Biochemist: The target is an SH3b domain-containing protein from Acinetobacter.

Target sequence: MTKPLLLTAFCLFSSSLYASPNCDRLAKIADDNGAIYGTKYSYTVKGPQGYRSYFHTAPSEQCKIKNVFIIPKDSVIAYQEFKNENELWLYVMYIGKNGVDTEGWVKAKDFKVSGRISPD

Starting minibinder sequence: MISLAEYVKTPEGKRKLKQALLALYRAYLASKEPGGVPLREALRLIEDVYDNLKEVLKIVGDPEIRETFEGIARLRERYRAALAAQ

Folding the sequences together gives this model.
């Protein structure tokens, strides 16, 4: 019977469950508490050729999605913002060439306002 | 009528707002295409925006969304008239 080892393992993990970074928990906090944008602006990635703005599952450097990014001149619509890690983060939606949408958290500093989304 | 902030507290409200913003953004991107898009496609995109914003406005009392909807409605009528004249 390995019962004593299992009890020791539970004790070791119980306190660390709330200390470790949790992108899913942060994503929920940001979704619940972030400021909602209206139907106002298009945003465009700024920076030199070769610069990459990465998508994140939550507004934290630790939650970067590997190899999922957009580049200068790519445009998005943002509908939420949240401040974390001394950065302003935007939740954005990007429409790809083949109609495949990508969404997630990006650093607001990577973007400039590029247009007012208005039917005039 | 409720505020936009109250609307998005539920997953359904957030999903509906996201759908409306995506529709609006697709129409916006089409308006920026060099050379434009076919009139029938432009009308289809505008009608998608119209339908999505109307759904939101059934529940939400937001002046900015209503202003956008009224502009979309005017544009929809212009494109419908232009298409009927072909």
């Amino acid at each position: 019977m390995t019962k004593p080892l299992l009890l020791t393992a539970f004790c070791l993990f119980s306190s660390s469950l709330y200390a470790s970074p949790n992108c899913d928990r942060l994503a929920k906090i940001a979704d619940d508490n972030g400021a909602i944008y209206g139907t106002k602006y298009s945003y465009t990635v700024k920076g030199p050729q070769g610069y990459r703005s990465y998508f994140h599952t939550a507004p934290s450097e630790q939650c970067k999605i590997k190899n999922v990014f957009i580049i200068p001149k790519d445009s998005v619509i943002a509908y939420q913002e949240f401040k974390n890690e001394n950065e302003l983060w935007l939740y954005v939606m990007y429409i790809g060439k083949n109609g495949v949408d990508t969404e997630g958290w990006v650093k607001a500093k990577d973007f400039k306002v590029s247009g007012r989304i208005s039917p005039d | 009528m409720i505020s936009l902030a109250e609307y998005v507290k539920t997953p359904e409200g957030k999903r509906k707002l996201k759908q409306a913003l995506l529709a609006l953004y697709r129409a916006y991107l089409a308006s920026k295409e060099p050379g434009g898009v076919p009139l029938r496609e432009a009308l289809r995109l505008i009608e998608d925006v119209y339908d999505n914003l109307k759904e939101v406005l059934k529940i939400v009392g937001d002046p900015e969304i209503r202003e956008t909807f009224e502009g979309i409605a005017r544009l929809r009528e212009r494109y419908r008239a232009a298409l009927a004249a072909q």

Structural biologist: The structures and binding effects here are all model predictions, so experiments might show something different.

Biochemist: The first step is Leu29→Tyr, in the binder's second helix, where leucine rests against target Ile95. Is this variant likely to gain or lose affinity?

Structural biologist: Likely to lose affinity. Tyrosine finds no lasting contact, and binder Tyr25 loses its hydrogen bond to the backbone of target Val76. The ring probably fits this spot less well, so Leu29 stays.

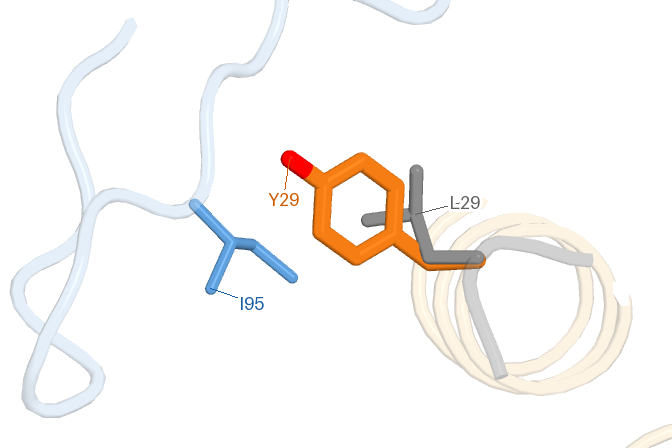
Leu29→Tyr beside target Ile95, with the old side chain in gray, the new one in orange and the target in blue. Throughout, dashed lines are the polar contacts of just the one model drawn; the text counts only contacts that most of the models share.

Biochemist: On the same helix, Tyr25 touches target Val76, Ile77 and Ile95 and hydrogen-bonds to the backbone of Ser75 and Val76. Which direction does affinity move with Tyr25→Arg?

Structural biologist: Sharply downward, in the prediction. No reliable bound arrangement emerges, so there are no new contacts to read. A charged group is plausibly unwelcome among those hydrophobic side chains.

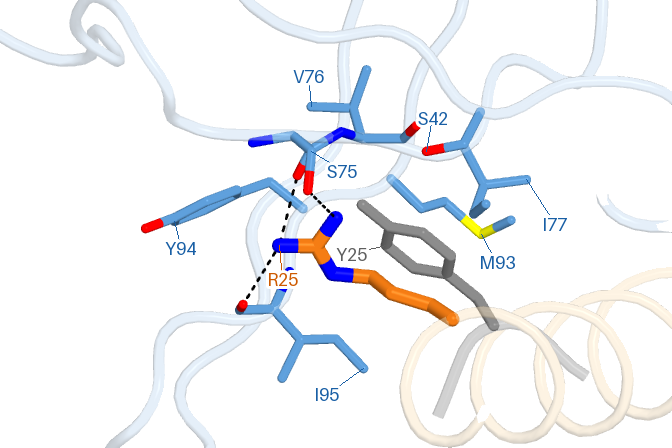
Tyr25→Arg with target Ser75, Val76, Ile77 and Ile95.

Biochemist: A quick check on Tyr25→Leu, replacing that same tyrosine with its backbone bonds and hydrophobic contacts: gain, loss, or wash?

Structural biologist: A large predicted gain, making this the best design so far. Leucine gives up the hydrogen bonds but still nestles against target Val76, Ile77 and Ile95. Elsewhere, binder Tyr28 gains a hydrogen bond to target Ser42, and binder Glu64 to the backbone of target Thr39. A compact nonpolar side chain may let the whole binder settle better.

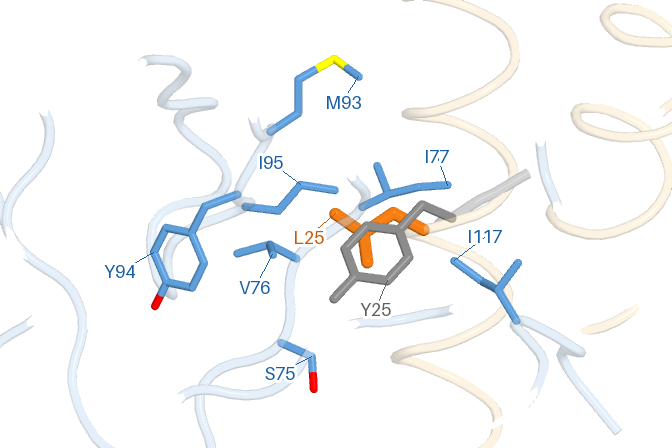
Tyr25→Leu with target Val76, Ile77 and Ile95.

Biochemist: With Leu25 carried forward, what's Ile72→Phe likely to do to binding? The isoleucine, in the binder's fourth helix, leans on target Pro119.

Structural biologist: Likely enhance it, and Phe72 is kept. It still meets Pro119, while binder Leu24 picks up target Ile77 and binder Leu21 lets go of target Thr39. Aromatic rings often stack well against proline, which may explain the improvement.

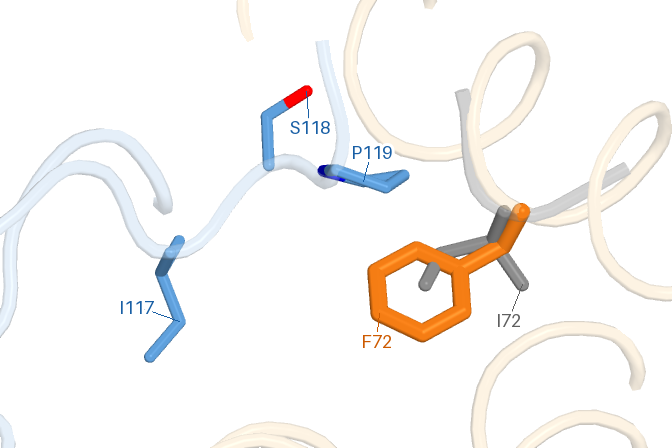
Ile72→Phe with target Ile117, Ser118 and Pro119.

Biochemist: In the best design so far, binder Leu29 only grazes target Ser75 and Ile95. Is Leu29→Ala likely to gain or lose affinity?

Structural biologist: Likely to lose affinity. Alanine makes no persistent contact, although binder Leu21 regains target Thr39. Since tyrosine also fared worse here, leucine's size and shape seem to matter more than its light contacts suggest.

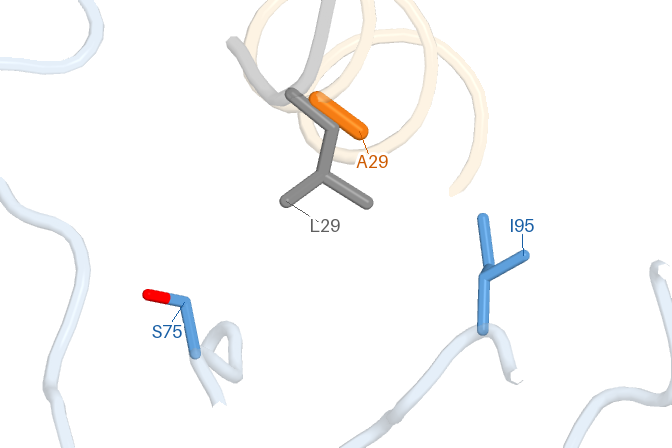
Leu29→Ala with target Ser75 and Ile95.

Biochemist: Phe72→Tyr adds a hydroxyl to the binder ring lying against target Pro119. Which way does affinity move?

Structural biologist: Nowhere much; it is predicted to stay put. Tyrosine keeps the proline contact and adds a hydrogen bond to the backbone of target Ile117. That bond may only repay the cost of taking the hydroxyl out of water. Phe72 stays.

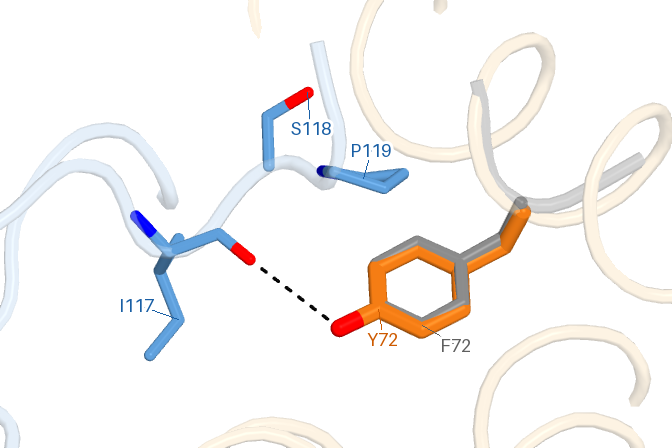
Phe72→Tyr with target Ile117, Ser118 and Pro119.

Biochemist: Arg26, in the binder's second helix, lies along target Ile95 and forms a salt bridge with Asp101. Is Arg26→Glu a gain, a loss, or a wash?

Structural biologist: A large predicted loss, and the binder can no longer be placed on the target with confidence. The likely cause is that reversing the charge turns attraction to Asp101 into repulsion.

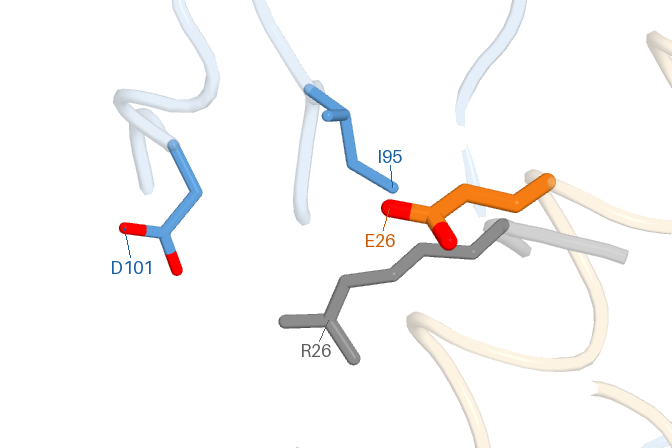
Arg26→Glu with target Ile95 and Asp101.

Biochemist: Glu67, in the binder's fourth helix, has a salt bridge to target Arg116. What's Glu67→Phe likely to do to binding?

Structural biologist: Likely nothing. Phenylalanine trades the salt bridge for contact with target Ser118. Either the exchange is even or neither interaction is worth much, as is common for salt bridges exposed to water. The mutation isn't carried forward.

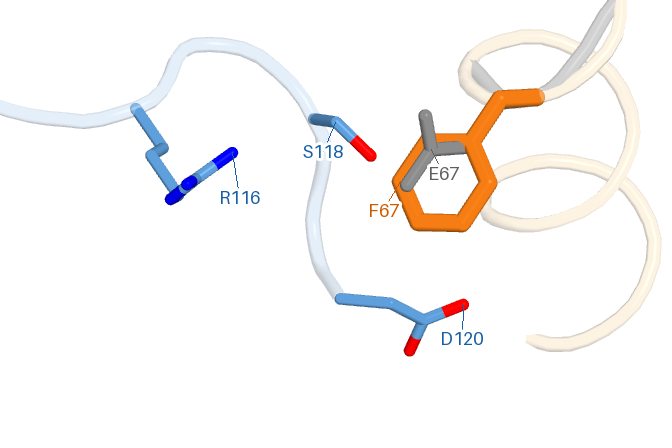
Glu67→Phe with target Arg116, Ser118 and Asp120.

Biochemist: Leu22, in the binder's second helix, sits against target Met93 and Ile95. How do you assess Leu22→Ile, as gaining or losing affinity?

Structural biologist: It is expected to lose affinity. Isoleucine touches the same residues, so the contacts don't explain the drop. Branching next to the backbone might suit the helix or the local fit less well.

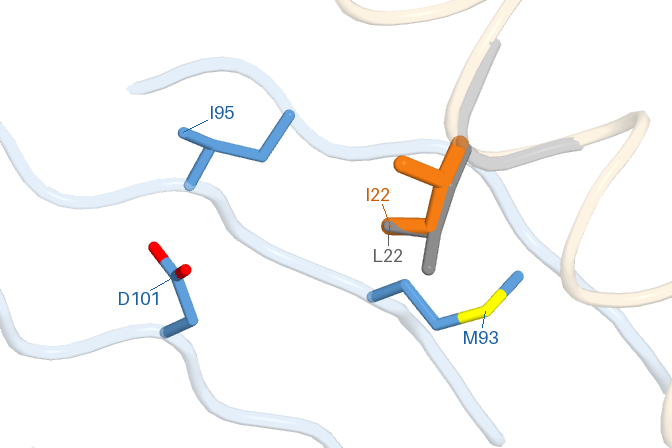
Leu22→Ile with target Met93, Ile95 and Asp101.

Biochemist: Binder Leu25 now contacts target Val76, Ile77, Tyr94 and Ile95. Which direction does affinity move with Leu25→Tyr, restoring the starting residue alongside Phe72?

Structural biologist: Steeply downward, as modelled. Tyrosine recovers its hydrogen bonds to the backbone of target Ser75 and Val76, but the bonds from binder Tyr28 to target Ser42 and from binder Glu64 to target Thr39 disappear. This mirrors the earlier step, suggesting that tyrosine makes its own bonds at the expense of the wider fit.

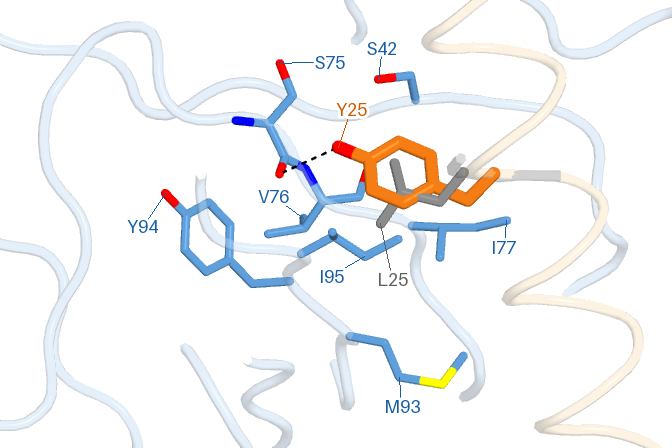
Leu25→Tyr with target Ser75, Val76, Ile77, Tyr94 and Ile95.

Biochemist: One helical turn away, binder Leu21 touches target Ile77, Tyr79 and Met93. Leu21→Trp: gain, loss, or wash?

Structural biologist: A computed loss. Tryptophan keeps those partners, reaches target Gly38 and Thr39, and hydrogen-bonds to the backbone of Ala78. Binder Tyr28 also gains contact with target Arg116, but binder Arg26 loses its salt bridge to target Asp101. The bulky ring may shift the helix, costing more than the added contacts return.

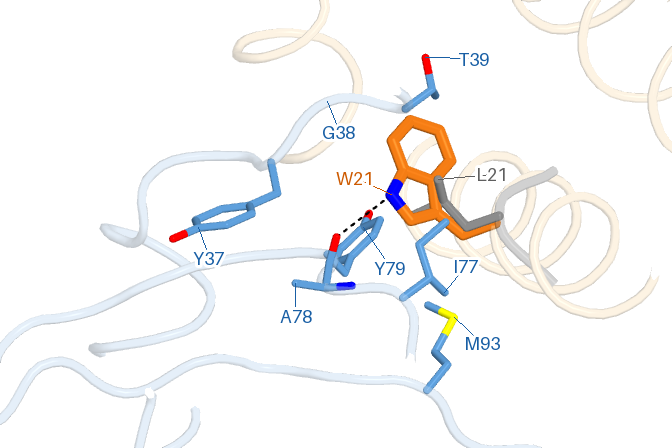
Leu21→Trp with target Gly38, Thr39, Ile77, Ala78, Tyr79 and Met93.

Biochemist: Leu17, earlier in that binder helix, touches target Tyr79. What's Leu17→Tyr likely to do to binding?

Structural biologist: Likely enhance it, and Tyr17 joins the best design so far. It keeps Tyr79, extends to target Ile36 and Thr39, and hydrogen-bonds to the backbone of Tyr37. Binder Glu64 also gains a bond to the backbone of target Lys40. The longer side chain appears to span a gap to this loop, with a partner for its hydroxyl.

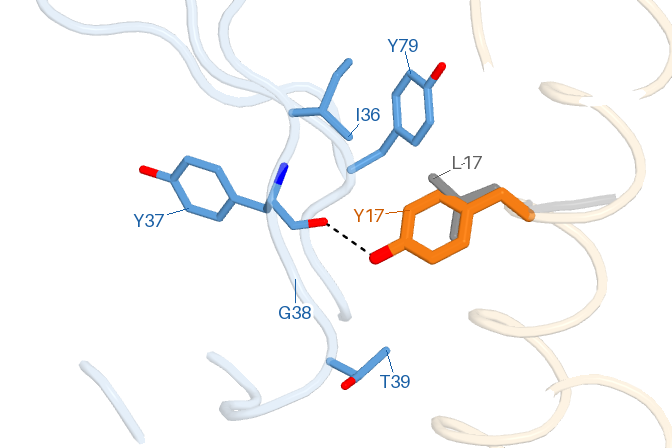
Leu17→Tyr with target Ile36, Tyr37, Thr39 and Tyr79.

Biochemist: Tyr28, also in the binder's second helix, lies against target Ser42 and Ile117 and hydrogen-bonds to Ser42 and Ser114. Is Tyr28→Thr likely to gain or lose affinity?

Structural biologist: Likely neither; predicted affinity holds. Threonine only brushes Ser42 and Ile117, while binder Lys32 gains a hydrogen bond to target Ser75. That may compensate, or the tyrosine's bonds may contribute little. Tyr28 stays.

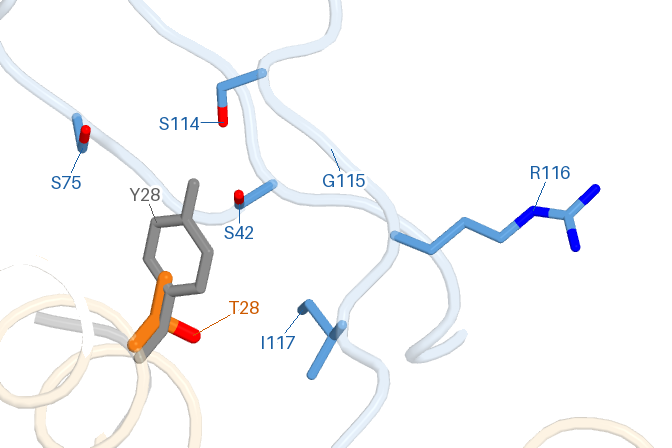
Tyr28→Thr with target Ser42, Ser75, Ser114 and Ile117.

Biochemist: Back at binder Arg26, with its contact to target Ile95 and salt bridge to Asp101, where does Arg26→Tyr take affinity?

Structural biologist: Nowhere; the prediction is about level, so Arg26 remains. Tyrosine covers Ile95 and hydrogen-bonds to Asp101, while binder Leu22 swaps target Met93 for Asp101. Taken with the glutamate result, this suggests that a hydrogen-bond donor with some nonpolar surface can serve here without a positive charge.

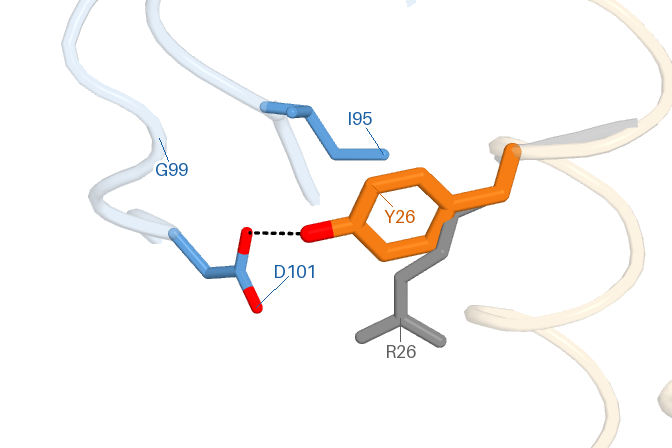
Arg26→Tyr with target Ile95, Gly99 and Asp101.

Biochemist: Leu75, in the binder's fourth helix, meets target Pro119. A quick check on Leu75→Val: gain, loss, or wash?

Structural biologist: A predicted wash. Valine still reaches the proline, so a smaller hydrophobic side chain seems sufficient. The best design so far keeps Leu75.

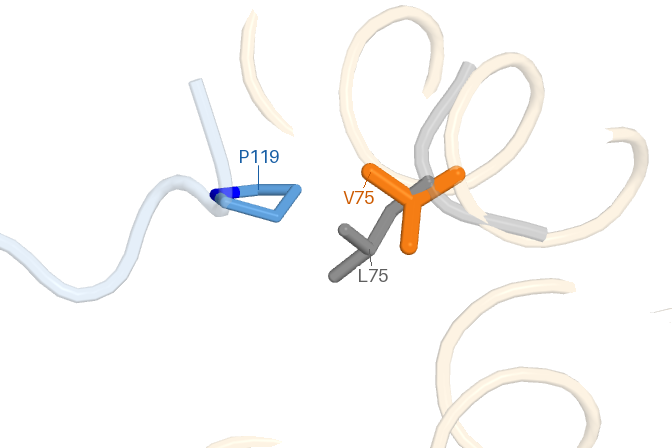
Leu75→Val with target Pro119.

Biochemist: On the same helix, binder Thr68 touches target Thr39 and hydrogen-bonds to it. What's Thr68→Ser likely to do to binding?

Structural biologist: Likely nothing, so Thr68 stays. Serine loses the nonpolar contact but hydrogen-bonds to both target Thr39 and Ser118. Binder Phe72 also reaches Ser118, and binder Arg74 bonds to the backbone of target Asp120. These additions may simply balance the missing methyl group.

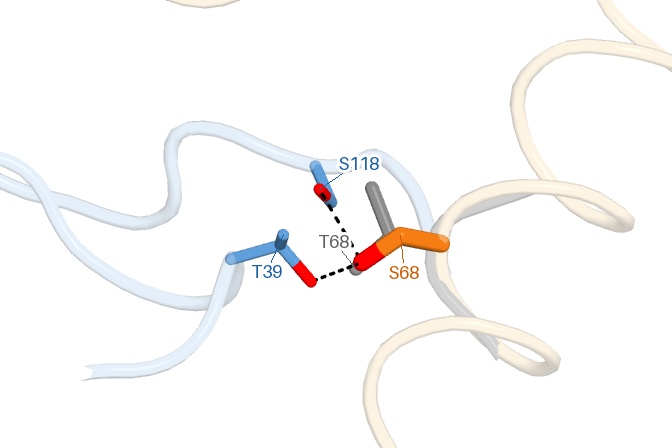
Thr68→Ser with target Thr39 and Ser118.

Biochemist: Which design ranks best overall?

Structural biologist: The one combining Tyr25→Leu, Ile72→Phe and Leu17→Tyr. It is predicted to bind far better than the start, with a confidently modelled interface.

Its sequence is: MISLAEYVKTPEGKRKYKQALLALLRAYLASKEPGGVPLREALRLIEDVYDNLKEVLKIVGDPEIRETFEGFARLRERYRAALAAQ

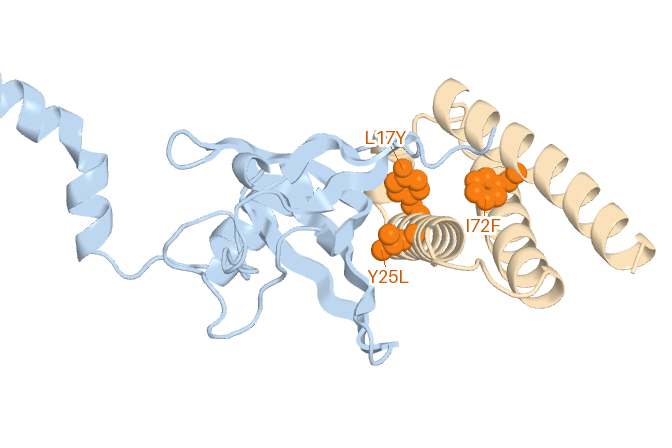
The whole final complex, with the target in pale blue, the binder in pale orange, and the changed side chains Tyr17, Leu25 and Phe72 as orange spheres.

Biochemist: So what does this target want from a binder?

Structural biologist: The predictions favor leucines at binder positions 21, 22 and 25, covering the hydrophobic strand surface formed by target Val76, Ile77, Tyr79, Met93 and Ile95, with another leucine at 29 on its edge. They favor tyrosine at 17, reaching the target loop from Ile36 to Thr39, and an aromatic ring at 72 against target Pro119. Position 26 suits a side chain that covers target Ile95 and donates a hydrogen bond to Asp101, as arginine and tyrosine can.

Binder positions 28, 67, 68 and 75 tolerate the mutations tried. Binder Lys14, Lys18 and Arg74 form modelled salt bridges with target Asp31, Glu103 and Asp120, respectively, though no step tests their worth.

The predictions argue most strongly against arginine or tyrosine at 25 and glutamate at 26, and also against tryptophan at 21, isoleucine at 22, and alanine or tyrosine at 29. On the hydrophobic strand surface, they favor a well-fitting nonpolar side chain over a larger one that adds hydrogen bonds.